The target is the bacterial global cell cycle regulator GcrA-like protein.

Target sequence (residues cited without a prefix): MKWTDRAVETLRMLWLEGVPARKIGQRLGGISRNAVIGKAHRLGLSKQNDPSKSEPSPKFVGTADLTDRMCRWPFGHPGEPEFRFCGKQRIAGRPYCAEHCALAYRGRSEEAA

Starting antibody Fv (heavy chain H: and light chain L:, each numbered sequentially): VH: QVQLVQSGAEVKKPGASVKVSCKAFGYTFTDSYIHWVRQAPGQGLEWVGWINPDSGRTRYAQKFQGRVTMTRDTSISTAYMELSRLRSDDTAVYYCARFNRTYNLGGLDYWGQGTMVTVSS VL: DIQMTQSPSSVSASVGDRVTIACQASQSVLVLVNWYQQRPGKAPQLLIYKFDILQSGVPSRFSGSGSGTDFTLTINSLQPEDFATYYCQQIWGSPATFGGGTKLEIK

Here is the predicted structure of the unmutated complex.
């Protein structure tokens, strides 16, 4: 139950990396899938490219649906049915949207969040 | 600490089969894919295929299709690669490597120590 | 099969030099390129994934750049421990092909 700052940051990072909500809960010490999803909603993390949902998006698998303006952050494993890309609008000059740029480029350092 | 430990070196004659094992430590075995990569002496890396340890699904490079079989035993966190109808040009070090689909999609972040398979007549 | 053409096949350089290794895909592989370092007698080690993201623990003198079909690994201020062979890999297509490798010798 109590969402510490560390647990919230762990949830945020794992959610943006596409970890299923159930597995996020396991890593947070046995928090339920629904508690994880509820907290992610309160943090503003849930939405169109939620990898914890079992809603296939064939348009995110291949290059046919990925436009030049879209975030190319991948989820899943290439060659599997659930493989897809984020698809949000990317930052100019970067391959990813703002959230995935923060994840990709902050993570090589113990830079403050 | 993630570690992949492979079985020992093998010497085989042409036409035989070899089965290489890869035992995983330090992580939940079914959470990550295992890729197999080989390297002939003095040569580059060549991708062989992958297995999803959770489902047992596999994908092989076309040149190995029909000769390679990848399996796993989740009760002992071990992946296997079997290559049949061996030829002298199958002589190589065979590596298993972990692909973390949910954290570092795109990278083989931990590798086994390699298994030398020598095929000579 | 997606071909990864890596150049040069070998390079000799001095400590402190800047070294650039190129890798060209025969078709777009988006961001899905990895770079590996392999020391003699050892398994490869991941340096860079998603073409420009450094793996944890990799020194900042390593960097990746590129787009679509053309990718580059750069080593700034070469150190003695950087003697190794370097490989690119694309994982967009199947098979997940590697480049031919670049052997870096330090003089």
């Amino acid at each position: 139950m109590k969402w510490t700052d560390r647990a919230v940051e762990t949830l945020r990072m794992l959610w943006l990396e596409g970890v299923p909500a159930r597995k996020i809960g396991q890593r947070l010490g046995g928090i339920s899938r629904n508690a994880v999803i509820g907290k992610a909603h309160r943090l503003g993390l849930s939405k169109q490219n939620d990898p914890s949902k079992s809603e296939p998006s064939p348009k995110f698998v291949g290059t046919a649906d990925l436009t030049d303006r879209m975030c190319r952050w991948p989820f899943g494993h290439p060659g599997e049915p659930e493989f897809r890309f984020c698809g949000k609008q990317r930052i100019a000059g970067r391959p990813y949207c703002a959230e995935h740029c923060a994840l990709a480029y902050r993570g090589r350092s113990e830079e403050a969040a | 600490q993630v570690q992949l430990v492979q079985s020992g070196a093998e010497v085989k004659k042409p036409g035989a089969s070899v089965k290489v094992s890869c035992k995983a430590f330090g992580y939940t075995f079914t959470d990550s894919y295992i890729h197999w990569v080989r390297q002939a002496p003095g040569q580059g890396l060549e991708w062989v295929g992958w297995i999803n340890p959770d489902s047992g699904r596999t994908r092989y490079a076309q040149k190995f299709q029909g000769r390679v079989t990848m399996t796993r035993d989740t009760s002992i966190s071990t992946a296997y690669m079997e290559l049949s109808r061996l030829r002298s040009d199958d002589t190589a070090v065979y590596y298993c490597a972990r692909f973390n689909r949910t954290y570092n999609l795109g990278g083989l972040d931990y590798w086994g120590q390699g298994t030398m398979v020598t095929v000579s007549s | 099969d997606i071909q990864m053409t890596q150049s040069p096949s070998s390079v000799s350089a001095s400590v402190g030099d800047r070294v650039t290794i190129a890798c060209q895909a025969s078709q777009s592989v988006l961001v899905l390129v990895n770079w590996y370092q392999q020391r003699p007698g050892k398994a490869p080690q991941l340096l860079i994934y998603k073409f420009d993201i450094l793996q944890s623990g990799v020194p900042s003198r390593f960097s990746g750049s590129g787009s679509g079909t053309d990718f580059t690994l750069t080593i700034n201020s070469l150190q003695p421990e950087d003697f190794a062979t370097y490989y690119c890999q694309q994982i967009w297509g199947s098979p997940a092909t590697f480049g031919g490798g670049t052997k870096l010798e330090i003089k």

Every structure and binding outcome described here is computed, not measured.

## Variant 1: H:Y103N

H:Y103N replaces a CDR-H3 tyrosine that lies against the target's Leu14, Glu17, Val19 and Arg27 and hydrogen-bonds to Arg27. Versus the parent (the best design so far), the variant is predicted to bind about equally well and is not kept. H:Asn103 makes only a backbone hydrogen bond to Glu17, suggesting that the ring is dispensable.

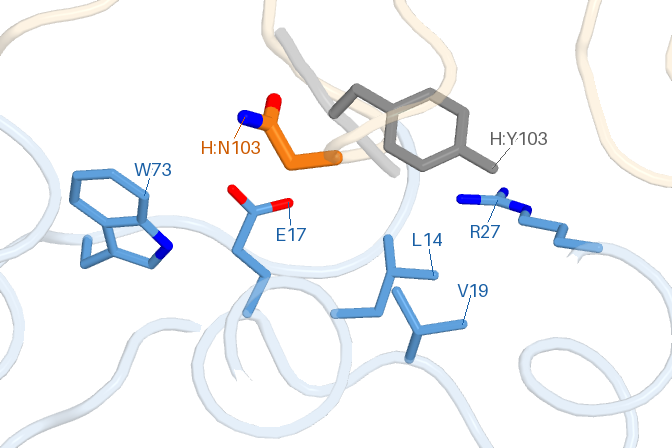
H:Y103N near Leu14, Glu17, Val19 and Arg27, with the old side chain gray, the new one orange and target residues blue. These views use one predicted model apiece and draw its polar contacts as dashes; the text follows the consensus of the predictions, so the two can differ.

## Variant 2: H:Y103F, L:I91F

H:Y103F removes the same tyrosine's hydroxyl, and L:I91F enlarges a CDR-L3 residue that grazes Pro78. With both present, the predicted grip stays about the same, so the parent stands. H:Phe103 meets Met13, Leu14 and Arg27, and L:Phe91 rests on Pro78, but L:Trp92 loses Phe83. Gains and losses may cancel.

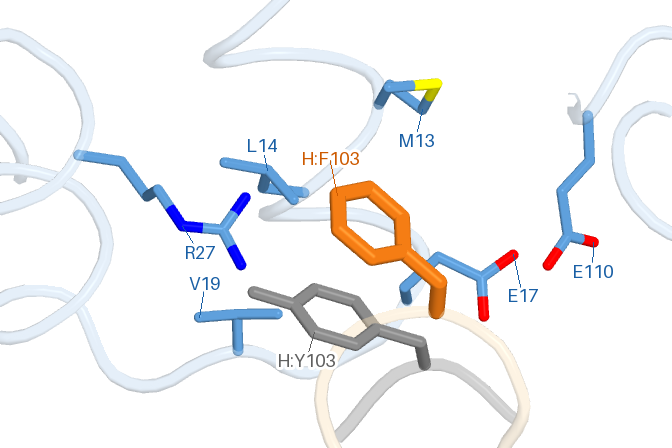
H:Y103F beside Met13, Leu14 and Arg27.

## Variant 3: H:D31E, L:D52L

H:D31E lengthens a CDR-H1 aspartate salt-bridged to Lys23. L:D52L replaces a CDR-L2 aspartate that hydrogen-bonds to Tyr105 and, through the backbone, to Arg108. With these installed, the binder is modelled as equivalent, and neither is kept. The Lys23 bridge disappears, while L:Leu52 trades the Tyr105 hydrogen bond for nonpolar contact with Tyr96, Ala104 and Tyr105, which may compensate.

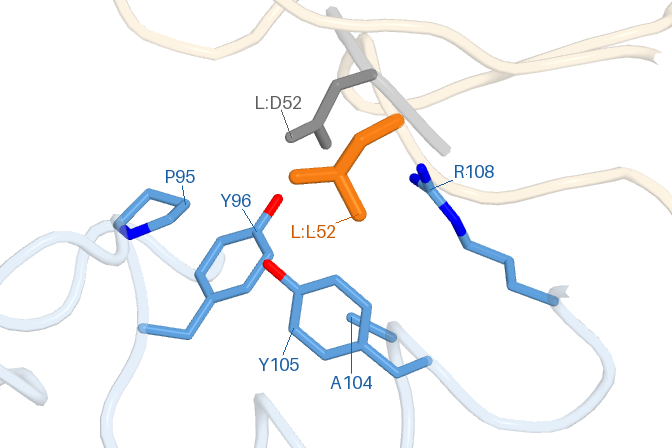
L:D52L among Tyr96, Ala104, Tyr105 and Arg108.

## Variant 4: L:I53R

L:I53R puts a charge where a CDR-L2 isoleucine touches Trp73 and Ala104. This binder roughly matches the parent in predicted binding and is set aside. L:Arg53 retains only Ala104, so the Trp73 contact seems to matter little here.

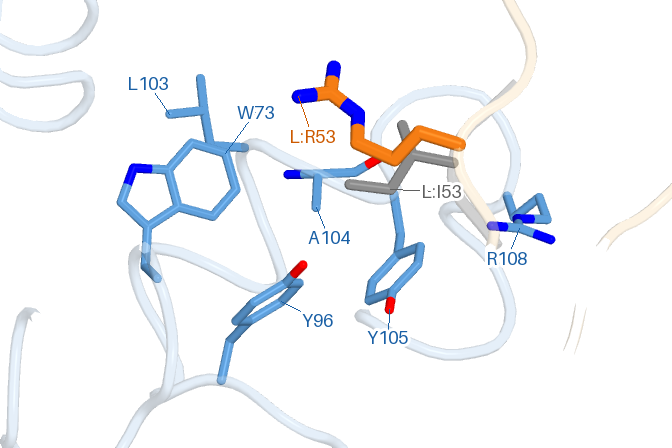
L:I53R near Trp73 and Ala104.

## Variant 5: H:R59G, H:R101G, H:Y103W

H:R59G removes a CDR-H2 arginine hydrogen-bonded to the Gly79 backbone, H:R101G removes a CDR-H3 arginine paired with Glu82, and H:Y103W enlarges the ring beside Leu14. In this model, the edits appear to leave the binder worse at binding, and they are dropped. No reliable pose emerges. Lost polar contacts and glycine's flexibility are plausible causes, but no edit is isolated.

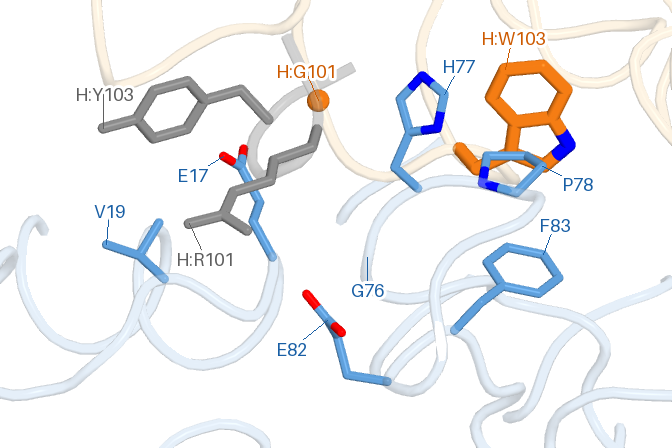
H:Y103W and H:R101G laid onto the parent's pose, near Glu17, Val19 and Glu82.

## Variant 6: H:R57T, L:V31N, L:L32I

H:R57T replaces a CDR-H2 arginine salt-bridged to Glu80. In CDR-L1, L:V31N alters a valine against Arg72 and Tyr96, and L:L32I a leucine on Pro74. Against the target, this form is predicted to perform worse than the parent and is discarded. Its placement is too uncertain to assign contacts, though losing the charge opposite Glu80 may contribute.

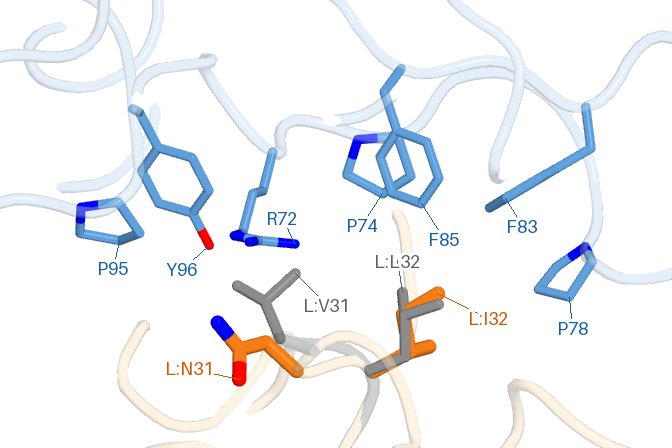
L:L32I and L:V31N with Arg72, Pro74 and Tyr96.

## Variant 7: H:R57W

H:R57W alone swaps that Glu80 partner for a bulky, neutral ring. Versus the parent, it is predicted to bind worse and is not kept. Again the pose is unreliable. Neither threonine nor tryptophan can form a salt bridge, so both results fit a need for positive charge here.

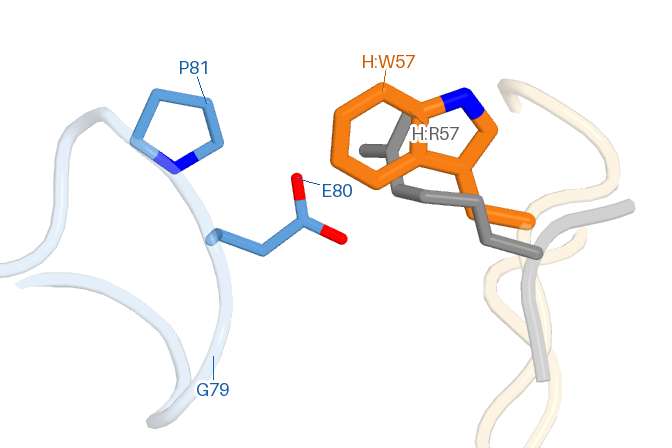
H:R57W near Gly79, Glu80 and Pro81.

## Variant 8: H:G106Y

H:G106Y adds a ring at a CDR-H3 glycine with no stable target contact. Provided it is present, the binder's hold is predicted to tighten greatly, and this variant becomes the parent.

H:Tyr106 lies against Pro74, Gly76 and Pro78 and hydrogen-bonds to the Gly76 backbone. Prolines stack well with aromatic rings, and glycine leaves its backbone accessible, which probably explains the fit. The pose also shifts: H:Arg101 gains Gly76 and a salt bridge to Glu17, H:Tyr103 leaves Val19 and reaches Arg6, and L:Leu32 loses Pro74.

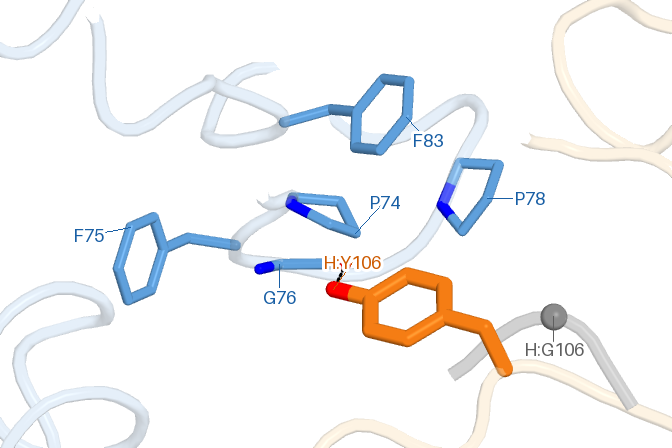
H:G106Y by Pro74, Gly76 and Pro78, with the old binder laid onto the new pose.

## Variant 9: H:T30L, L:I53V, L:I91F

H:T30L changes a CDR-H1 threonine that brushes Arg27, L:I53V shortens the isoleucine on Ala104, and L:I91F again enlarges the residue grazing Pro78. This binder is expected to underperform the parent and is dropped. L:Phe91 settles on Pro78, but H:Leu30 and L:Val53 make no lasting contact. H:Arg101 also loses Glu17, and L:Lys50 loses Trp73. These losses may explain the decline, although no single edit can be blamed.

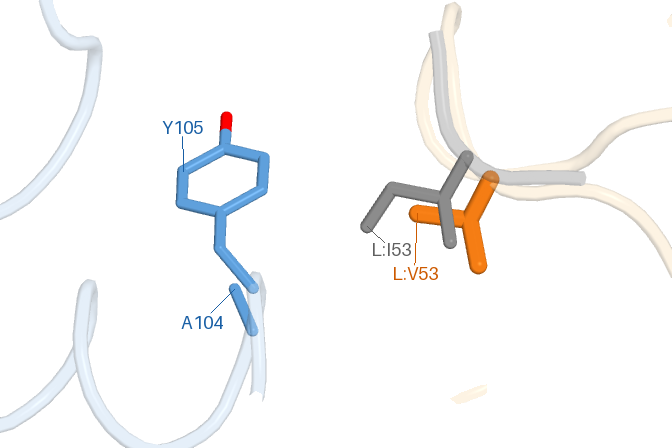
L:I53V beside Ala104 and Tyr105.

## Variant 10: H:Y103G

H:Y103G deletes the side chain that now rests on Arg6. In this model, the binder appears no better or worse, and the tyrosine stays. H:Gly103 only skims Trp73, while H:Asn104 moves its hydrogen bond from the backbone of Pro74 to that of the target's Leu103. The ring again seems optional.

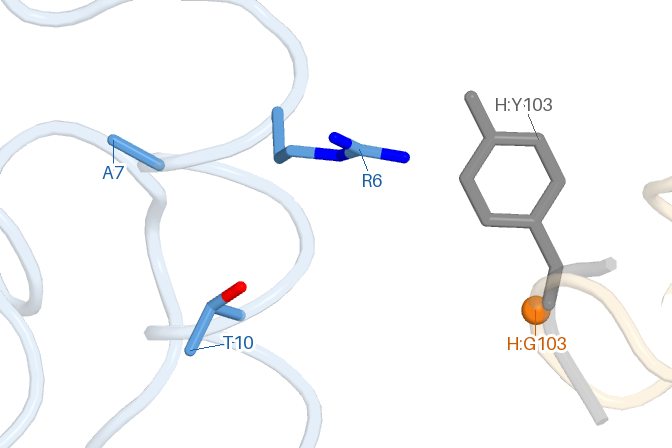
H:Y103G near Arg6, Ala7 and Thr10.

## Variant 11: H:D54T, L:L30T

H:D54T replaces a CDR-H2 aspartate salt-bridged to Lys23, and L:L30T a CDR-L1 leucine against Leu66 and Phe85. This form is predicted to perform better than the parent, and both edits carry forward. H:Thr54 has no persistent contact, L:Thr30 touches Arg72, and L:Trp92 picks up Leu66. The contacts do not clearly explain the gain, and neither edit is tested alone.

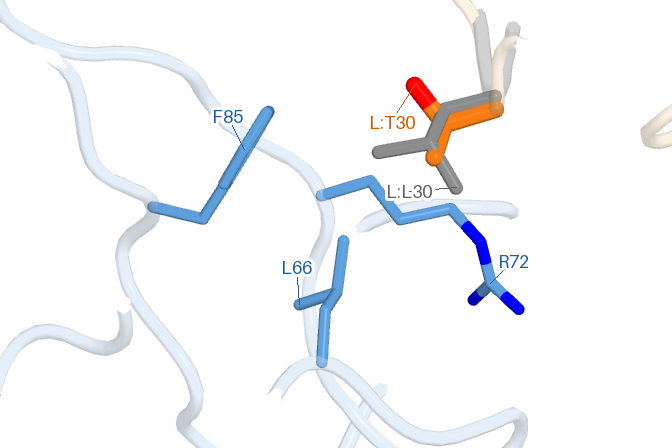
L:L30T with Leu66, Arg72 and Phe85.

## Variant 12: H:R101Q, H:N104F

H:R101Q neutralizes the arginine that pairs with Glu17 and touches Gly76. H:N104F replaces a CDR-H3 asparagine that sits against Trp73 and Pro74 and hydrogen-bonds to the Pro74 backbone. Versus the parent, predicted binding is worse, so neither is kept.

H:Gln101 contacts Gly76 and His77, whereas H:Phe104 merely brushes Met1, Arg6 and Leu28. H:Tyr106 also loses its packing and hydrogen bond with Phe75. Poorer engagement of this loop, the missing salt bridge, or both could be responsible.

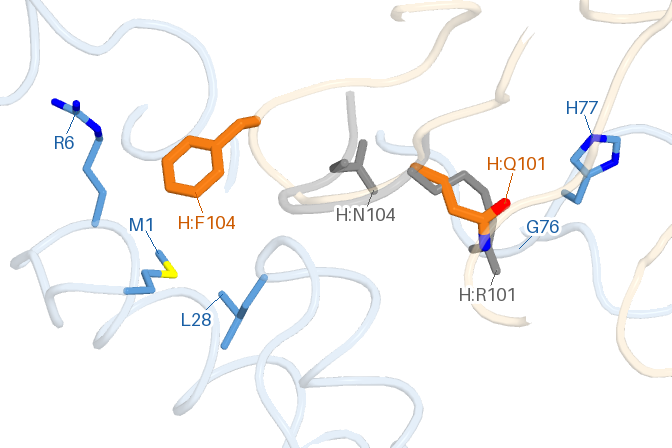
H:N104F and H:R101Q near Met1, Arg6, Leu28, Gly76 and His77, with the old binder laid onto the new pose.

## Variant 13: L:V33L, L:W92L, L:S94T

L:W92L shrinks a CDR-L3 tryptophan lying on Thr63, Leu66 and Phe85. L:V33L in CDR-L1 and L:S94T in CDR-L3 change residues without stable target contacts. With all three present, the modelled hold tightens, and the variant becomes the parent.

L:Leu92 meets Thr63 and Phe83, L:Thr94 grazes Gly79, and L:Leu33 stays off the target. L:Thr30 moves from Arg72 to Phe85. Leucine may fit this nonpolar patch more easily, though the other edits could help by shaping the loops.

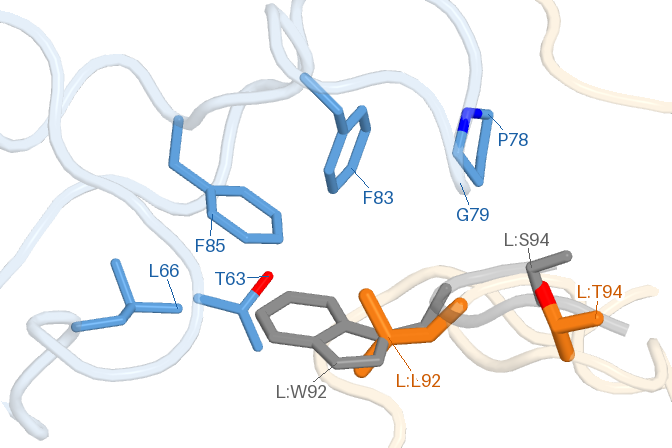
L:W92L and L:S94T near Thr63, Gly79, Phe83 and Phe85.

## Variant 14: H:N104S, L:L32Y, L:L92N

H:N104S shortens the asparagine against Glu17, Trp73 and Pro74. L:L32Y enlarges a leucine now on Phe83, and L:L92N makes the residue on Thr63 and Phe83 polar. With these installed, the binder is predicted to prove far inferior, and the parent stands.

H:Ser104 lacks the hydrogen bond to Pro74, and L:Asn92 hardly reaches Pro78 and Phe83. L:Tyr32 adds Pro74, Phe85 and a hydrogen bond to the Arg72 backbone, but its neighbors L:Thr30 and L:Val31 lose Phe85 and Tyr96, respectively. H:Tyr106 also loses its bond to Phe75. Together these losses probably outweigh the new contacts.

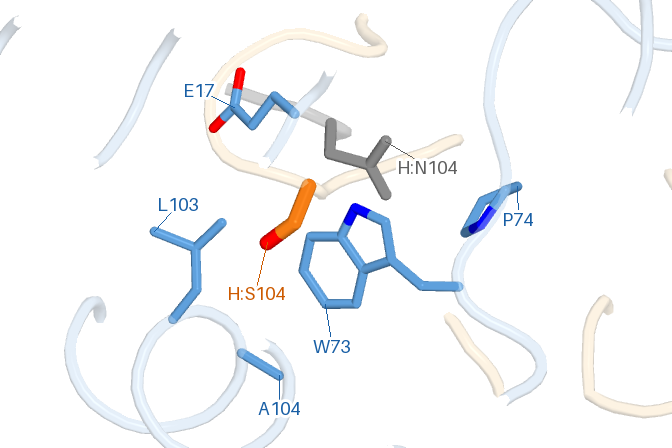
H:N104S beside Glu17, Trp73, Pro74 and Leu103.

## The resulting design

The best design overall is variant 13, predicted to bind far better than the start. It carries H:D54T, H:G106Y, L:L30T, L:V33L, L:W92L and L:S94T.

Its sequence: VH: QVQLVQSGAEVKKPGASVKVSCKAFGYTFTDSYIHWVRQAPGQGLEWVGWINPTSGRTRYAQKFQGRVTMTRDTSISTAYMELSRLRSDDTAVYYCARFNRTYNLYGLDYWGQGTMVTVSS VL: DIQMTQSPSSVSASVGDRVTIACQASQSVTVLLNWYQQRPGKAPQLLIYKFDILQSGVPSRFSGSGSGTDFTLTINSLQPEDFATYYCQQILGTPATFGGGTKLEIK

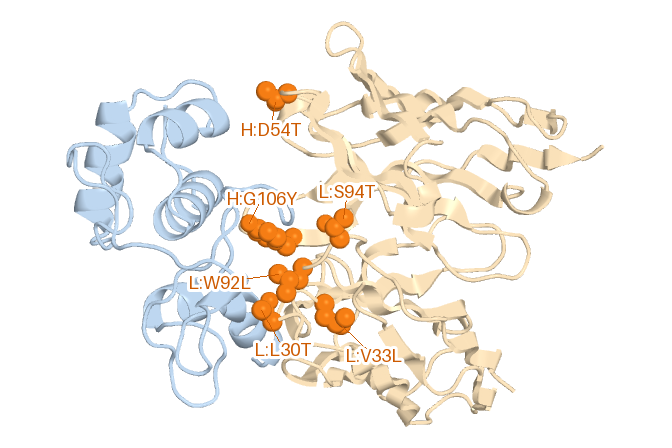
The whole complex, with the target pale blue, the binder pale orange and side chains that differ from the start as orange spheres.

The predictions favor a binder centered on the target loop from Trp73 to Glu80. The clearest preference is for H:Tyr106, which covers Pro74 and Pro78 and hydrogen-bonds to the backbone between them. A positive charge opposite Glu80, supplied by H:Arg57, is also favored. The compact amide of H:Asn104 appears to suit the Pro74 backbone, although that evidence comes from combined edits. H:Tyr33, H:His35, H:Trp50 and H:Phe99 surround His77 but are never varied.

On the light chain, the models favor moderately sized side chains, with nonpolar L:Leu32 and L:Leu92 on Phe83 and L:Thr30 on Phe85. H:Tyr103 tolerates several replacements, and salt bridges to Lys23 seem expendable.

The predictions argue against neutralizing H:Arg57. Less certainly, they also argue against replacing H:Arg101 or H:Asn104, or exchanging L:Leu92 for a polar residue.